Side-chain swaps in a minibinder for an NlpC/P60 protein

The target is a bacterial NlpC/P60 domain-containing protein.

Target sequence: MKYILSILILALVFTGCSRRPAPHSKYKHHSKPITHVSKKSSTLTSSQKNNSTLNKIYAQYRQWKGTPYKYGGLTKGGVDCSGFVLQSYKKLFNIRLPRSTKDQVKKGKRVYINQLHAGDLVFFKTGWNVRHVGIYLEKGKFAHASSSKGVIISNMHTGYWKKNYWQARRLF

Starting binder, 66 residues: SSENRRRMLEKMKQFKKDYEEHRRRNSGRRSRRQRRQEEIDYLQALIQMLNEMMQDEEEERRRRQQ

This is the structural model for those sequences.
């Protein structure tokens, strides 16, 4: 039953498939070299930077914990997955990310799952062409706006999130 | 369970309401292609919510077996 519902929704999406490759009239992303700022402040070791970043993300999470999920949301009244990541990166790192998960996954450098650091973006495919994003903390934990539970910490080493893991990106 | 089904239906109704609000707030001159992409994005977000809710139900069932 649960797969039948998901399949029916996907089929409706594809019955009117657009074959036009949009000529991308994409604006350039902000060309600010994010990693340059971090590297110029590199009086800290890699472990100290990771701990500092980790503490910042936990503090951000505590401010947003329990915020309900809202399609298209960007506020503590309701936020979606890419919106939480966008607001967090803006607040914590002064980094402006694109609005959508689709565009966020194109930013930064690809990182292997066994090399994740605090602050890395973790991406999941939670259905056919369905994308989700969170911010990596530590020990498999990541902060995200869950569609069912709002802003929570989940674990990518277990169950659903392990099964649906896609890739990770490092922006700094 | 019927409680989980009711909760899921309530979430779906709220999701639709939020999408319609989003469309109104971002209304402007939109091409047919842009409107279609917004519908696809909405349906994809809905699928994500349904999948997470089904996972929540399975995790709850697993806990009860202990």
């Amino acid at each position: 039953m649960k797969y039948i519902l998901s399949i029916l929704i996907l089929a409706l999406v594809f019955t009117g498939c657009s074959r036009r490759p949009a000529p991308h009239s994409k604006y350039k992303h902000h060309s600010k070299p994010i990693t340059h700022v971090s590297k110029k402040s590199s009086t800290l070791t890699s472990s100290q930077k990771n701990n500092s970043t980790l503490n910042k993300i936990y503090a951000q999470y505590r401010q947003w914990k329990g915020t309900p999920y809202k399609y298209g949301g960007l506020t503590k009244g309701g936020v979606d997955c890419s919106g939480f990541v966008l607001q967090s990166y803006k607040k914590l790192f002064n980094i402006r990310l694109p609005r959508s998960t689709k565009d966020q996954v194109k930013k930064g450098k690809r990182v292997y799952i066994n090399q994740l650091h605090a602050g890395d973006l973790v991406f999941f495919k939670t259905g056919w062409n369905v994308r989700h994003v969170g911010i990596y903390l530590e020990k498999g934990k990541f902060a995200h706006a869950s569609s069912s539970k709002g802003v929570i910490i989940s674990n990518m080493h277990t169950g659903y999130w392990k099964k649906n893991y896609w890739q990770a990106r490092r922006l700094f | 369970s019927s409680e989980n089904r009711r909760r899921m239906l309530e979430k779906m109704k709220q999701f639709k309401k939020d999408y319609e609000e989003h469309r109104r707030r971002n209304s402007g001159r939109r091409s047919r292609r842009q409107r279609r992409q917004e519908e696809i994005d909405y349906l994809q977000a809905l699928i994500q919510m349904l999948n997470e809710m089904m996972q929540d139900e399975e995790e709850e069932r697993r806990r009860r077996q202990q």

All structures and binding effects described here are computed predictions, not measurements.

1. Would aspartate in place of the binder's Glu21 strengthen its grip on the target? No, predicted binding stays roughly where it was, and the starting design remains the baseline. Glu21 forms a salt bridge with target Lys70, while the shorter aspartate makes no lasting contact. That bridge appears to contribute little.

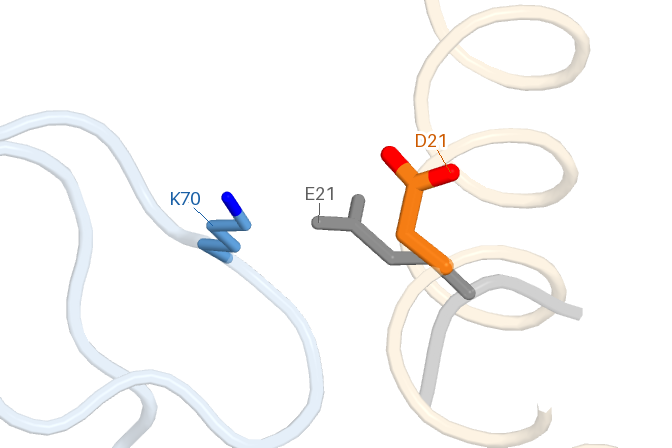
Aspartate in place of Glu21 near target Lys70, with the old side chain gray, the new one orange and target residues blue. Here and below, any dashes link polar atoms that lie close in one sampled model; the text follows the consensus of the predictions, so the two can differ.

2. What do tyrosine in place of Arg36 and threonine in place of Gln44 do to the interaction? They are predicted to loosen it greatly, and both are dropped. Arg36 has no steady target contact, whereas Gln44 hydrogen-bonds to the backbone of target Asn129 and lies against target Val130. The variant cannot be placed reliably, and either swap could be responsible.

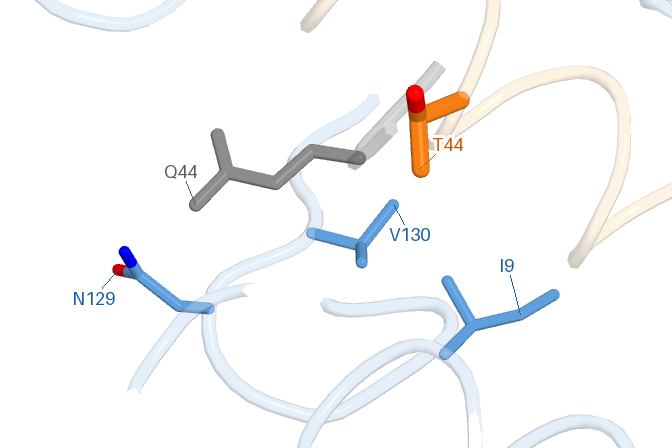
Threonine in place of Gln44, overlaid on the earlier pose, with target Asn129 and Val130.

3. How does a variant with tryptophan in place of Asp18 and leucine in place of Arg36 compare with the baseline? Its predicted affinity falls far short, so the baseline stands. Asp18 pairs with target Lys70, a salt bridge that tryptophan cannot form, and no dependable pose emerges. Both this trial and trial 2 remove Arg36, however, so the lost bridge may not be the cause.

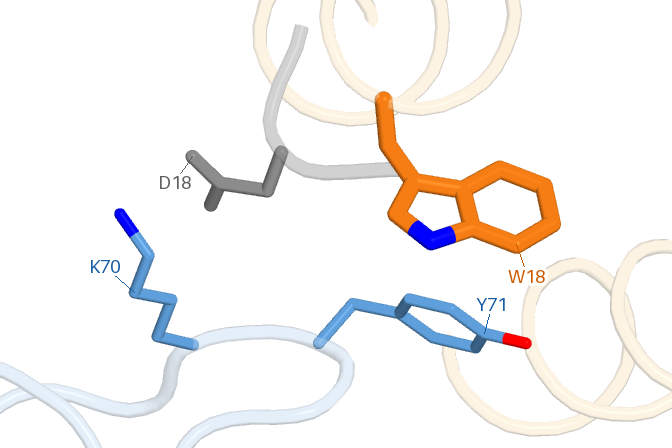
Tryptophan in place of Asp18, overlaid on the earlier pose, with target Lys70 and Tyr71.

4. Would valine in place of Glu52 be preferred for engaging the target? No, the baseline is predicted to bind far better and is retained. Glu52 hydrogen-bonds to target Ser146 and the backbone of Ser147, and rests against target Tyr160 and Trp161. Valine's short, nonpolar side chain cannot supply those bonds, and the binder's placement becomes uncertain. Glu52 looks like an anchor.

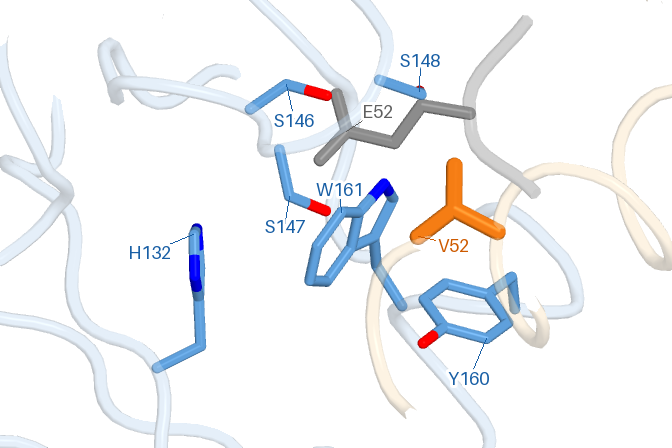
Valine in place of Glu52, with target Ser146, Ser147, Tyr160 and Trp161.

5. Would leucine in place of Met49 make the binder better? Probably, yes: predicted binding improves, and this variant becomes the baseline. Methionine touches target Ser147, and leucine touches both Ser147 and Ser148. Leucine suits a helix and is less flexible than methionine, so it may sit more snugly against this serine loop.

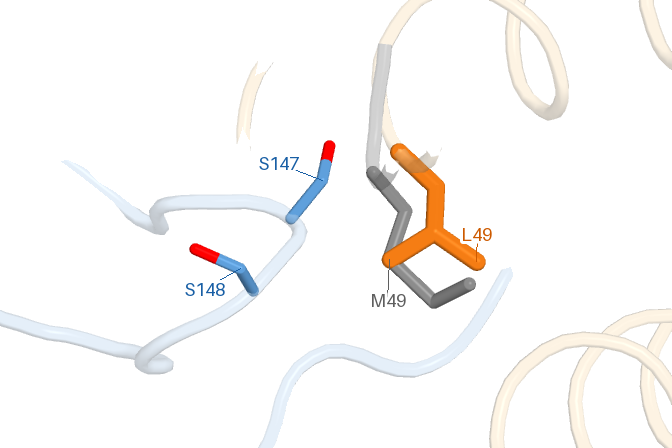
Leucine in place of Met49, with target Ser147 and Ser148.

6. Would proline in place of Glu21 strengthen the grip? No, the predicted grip weakens, and Glu21 stays. The bridge to target Lys70 disappears, the binder shifts, and its Gln48 loses a hydrogen bond to target Thr126. Since aspartate gives up the same bridge harmlessly, the likelier cause is proline distorting the binder's first helix.

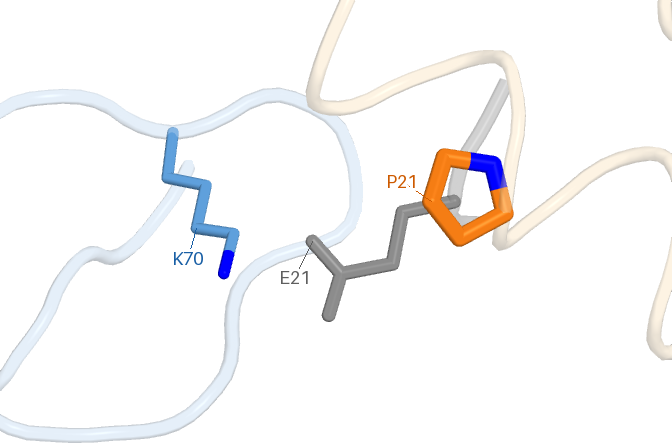
Proline in place of Glu21, with target Lys70.

7. What do methionine in place of Phe15 and tyrosine in place of Gln55 do to the interaction? They tighten it in the prediction, and both join the baseline. Met15 keeps phenylalanine's contact with target Tyr69 but not with Tyr71. Tyr55 retains glutamine's contact with target Tyr160 and adds Gly159, plausibly because its ring covers more of that surface. As the binder shifts, its Glu38 gains a backbone hydrogen bond with target Tyr71, while its Asp56 loses a bond to target Ser148. Neither swap can be credited alone.

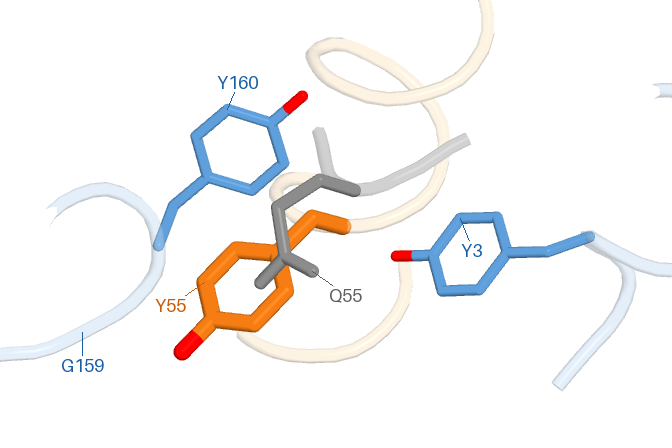
Tyrosine in place of Gln55, with target Gly159 and Tyr160.

8. How does a variant with phenylalanine in place of Leu50 and glutamine in place of Glu52 compare in affinity? It is predicted to fall far below the baseline and is set aside. Leu50 makes no lasting target contact, but Phe50 meets target Leu5 and Ser6. Gln52 still hydrogen-bonds along target Ser146 to Ser148, while binder Asn51 loses touch with target Tyr160. Glutamate's charge may matter, or the new ring may intrude; the contacts do not settle it.

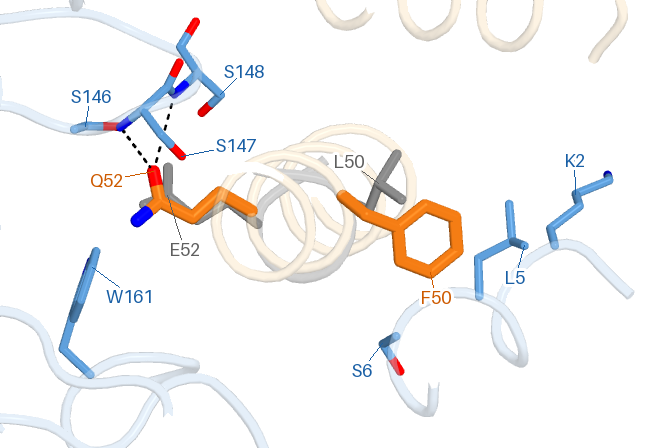
Glutamine in place of Glu52 and phenylalanine in place of Leu50, with target Leu5, Ser6 and Ser146 to Ser148.

9. Would isoleucine in place of His22 be preferred? No, neither is predicted to bind better, so histidine stays. Both lie against target Tyr71, and the backbone hydrogen bond with that tyrosine passes from binder Glu38 to binder Tyr42. Covering the ring seems to matter more here than histidine's polarity.

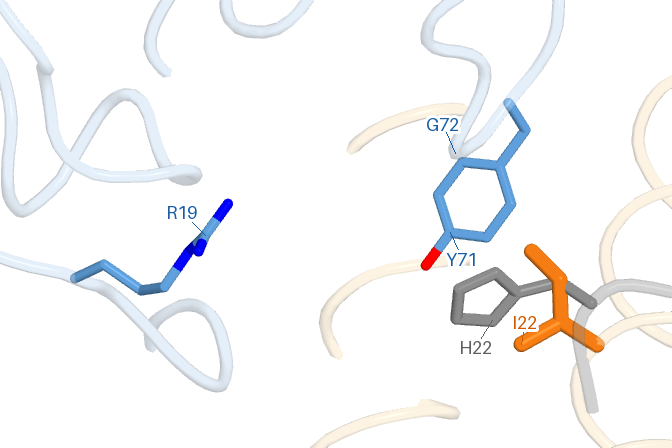
Isoleucine in place of His22, with target Tyr71.

10. Would alanine in place of Gln48 make the binder better? Probably, yes: it is predicted to bind more strongly and enters the baseline. Gln48 hydrogen-bonds to target Thr126, His132 and Ser147, whereas alanine only grazes the surface. The binder shifts, and its Glu52 regains close contact with target Ser146. A small side chain may let the helix seat better, and glutamine's bonds may not repay the cost of shedding water.

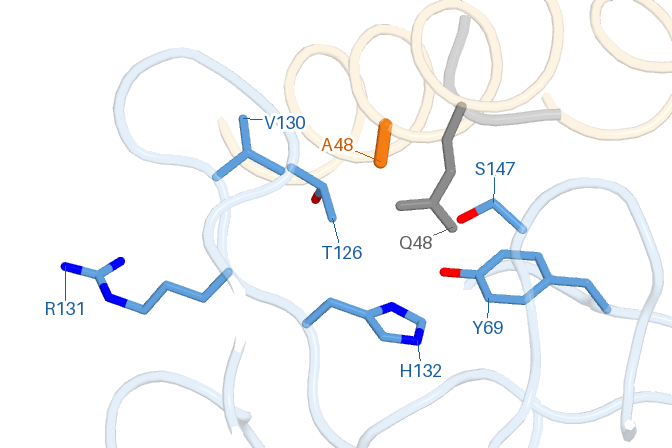
Alanine in place of Gln48, with target Thr126, Val130, His132 and Ser147.

11. Would serine in place of Gln44 and methionine in place of Leu49 strengthen the grip? No, they are expected to weaken it, and neither is kept. Ser44 still touches target Val130 but lacks glutamine's bond to the Asn129 backbone. Met49 meets the same target serines as leucine, yet binder Glu52 loses its snug contact with target Ser146 and its bond to the Ser148 backbone. Trial 5 suggests methionine contributes to the decline, leaving serine's share unknown.

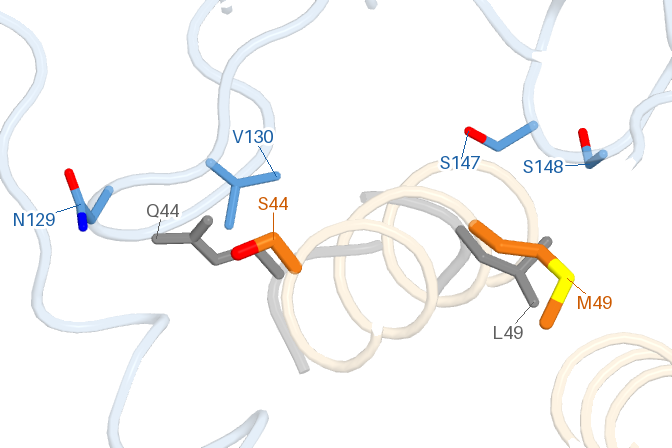
Methionine in place of Leu49 and serine in place of Gln44, with target Asn129, Val130, Ser147 and Ser148.

12. What does glutamine in place of Glu21 do to the interaction? Nothing notable: predicted binding holds, and the baseline is unchanged. The salt bridge with target Lys70 becomes a hydrogen bond, again suggesting that this position needs no charge.

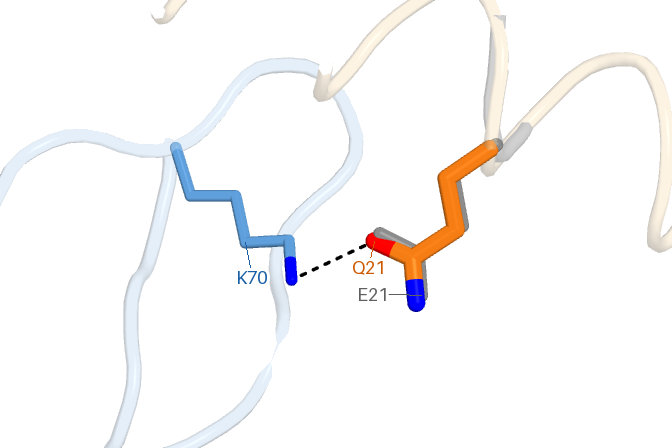
Glutamine in place of Glu21, with target Lys70.

13. How does proline in place of Tyr42 compare with the baseline? Its predicted affinity is much lower, so tyrosine remains. Tyr42 rests against target Tyr71, which proline hardly reaches. The binder moves, losing Glu38's backbone bond with target Tyr71 and Ile47's contact with target Val130, although its Glu39 gains bonds to target Ser82 and Thr101. Both the missing ring and a disturbed second helix could explain the drop.

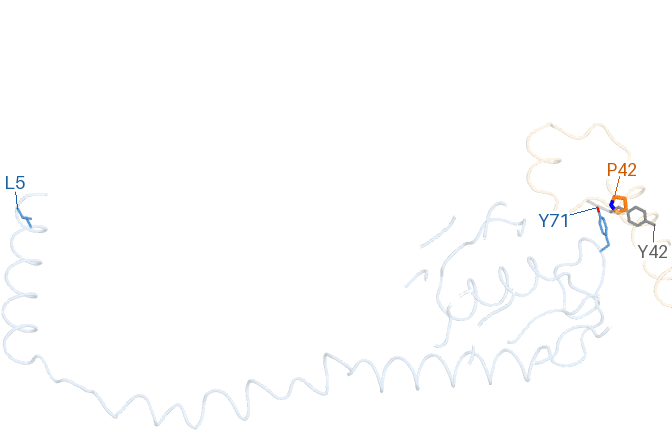
Proline in place of Tyr42, with target Tyr71.

14. Would alanine in place of Leu46 and threonine in place of Leu49 be preferred? No, the prediction strongly favors the baseline, which stays. Position 46 has no steady target contact either way. Thr49 keeps leucine's contacts and adds a hydrogen bond to target Ser147, but the binder shifts, parting its Met15 from target Tyr69 and breaking Glu38's bond with target Tyr71. Threonine may fit poorly, or Leu46 may support the binder's fold.

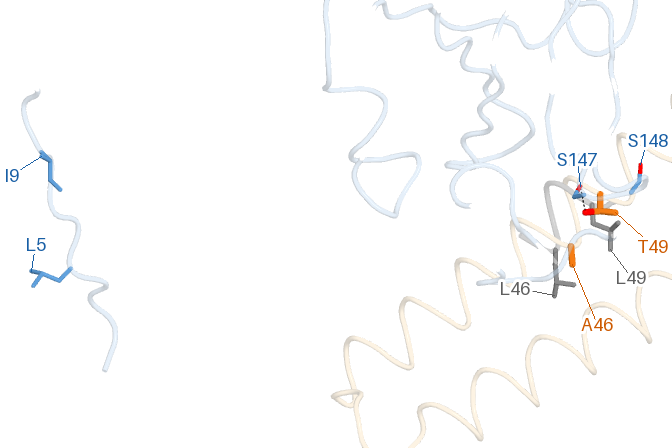
Threonine in place of Leu49 and alanine in place of Leu46, with target Ser147 and Ser148.

15. Would valine in place of Leu49 make the binder better? Probably not; it looks much worse in the prediction and is discarded. Valine touches target Ser147 but no longer Ser148. Binder Lys11 loses its bond to the Ser148 backbone, and binder Met15 and Glu52 slip from target Tyr69 and Ser146, respectively. Like threonine, valine is short and branches next to the backbone, which probably suits neither the helix nor this contact.

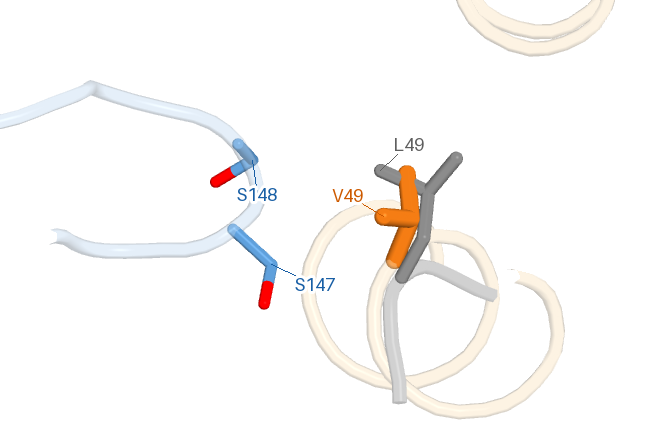
Valine in place of Leu49, with target Ser147 and Ser148.

16. Would isoleucine in place of Lys11 and valine in place of Leu46 strengthen the grip? No, the modelled grip weakens sharply, and both are dropped. Lys11 hydrogen-bonds to the backbone of target Ser148, while isoleucine only brushes that loop. Val46, like leucine, makes no lasting target contact. Binder Ala45 and Glu52 also pull away from target Tyr71 and Ser146, respectively. The lost bond, poorer internal packing or both may be responsible.

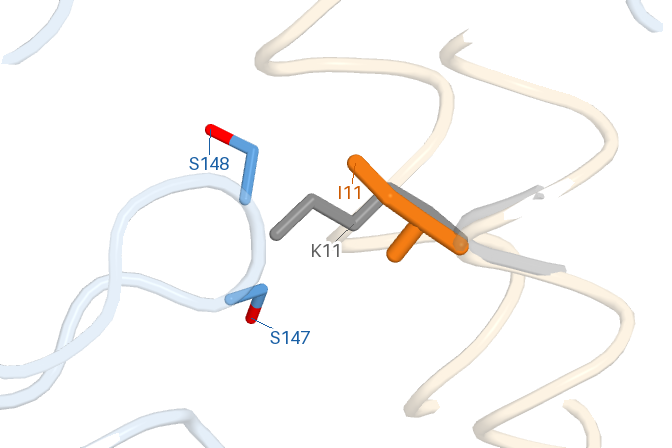
Isoleucine in place of Lys11, with the old binder overlaid on the new pose, beside target Ser147 and Ser148.

17. What do serine in place of Leu43 and tyrosine in place of Met54 do to the interaction? Little changes in predicted binding, and the baseline stands. Neither position steadily contacts the target before or after, which may explain the tolerance. The pose shifts and binder Glu38 loses its backbone bond with target Tyr71, so that bond seems dispensable.

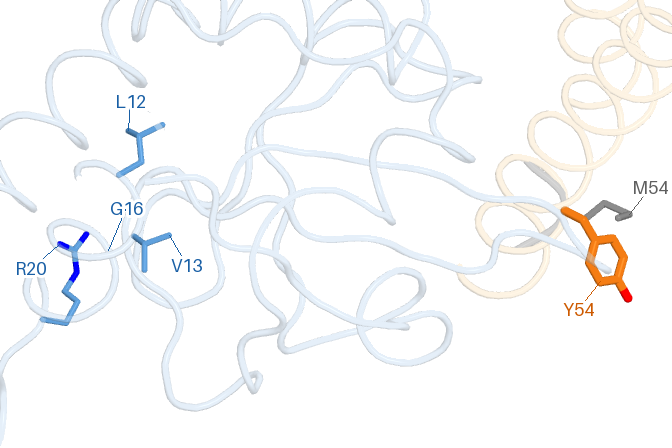
Tyrosine in place of Met54, with target Leu12, Val13, Gly16 and Arg20.

The best design overall comes from trial 10 and carries Met15, Ala48, Leu49 and Tyr55. Its interface is modelled confidently, and it is predicted to bind far better than the starting design.

Final binder: SSENRRRMLEKMKQMKKDYEEHRRRNSGRRSRRQRRQEEIDYLQALIALLNEMMYDEEEERRRRQQ

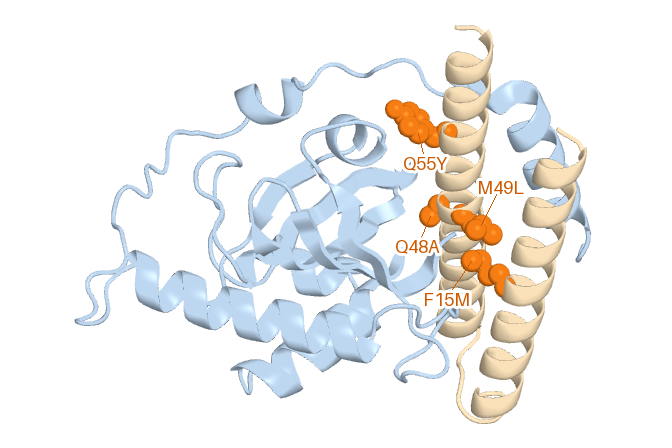
The final complex, with the target pale blue, the binder pale orange and side chains that differ from the start as orange spheres.

At the target's Ser146 to Ser148 loop, the predictions favor binder glutamate at 52 for hydrogen bonding, leucine beside it at 49, and a small alanine at 48. Lys11 also bonds to this loop, though its value is not isolated. Nearby, binder Tyr55 covers target Gly159 and Tyr160, and is favored together with Met15 against target Tyr69.

Target Tyr71 is the other focus, met by binder Tyr19, His22, Tyr42 and Ala45; side chains that cover its ring appear suitable, with isoleucine also tolerated at 22. Binder Gln44 and Ile47 contact target Val130. Beside target Lys70, position 21 accepts glutamate, aspartate or glutamine.

The predictions argue against proline at helical positions 21 and 42 and valine at 49 or 52. Paired swaps also counsel caution over replacing Asp18, Arg36, Gln44 or Leu46, or enlarging Leu50. Throughout, side-chain shape and the seating of the helices appear to be better guides than added hydrogen bonds.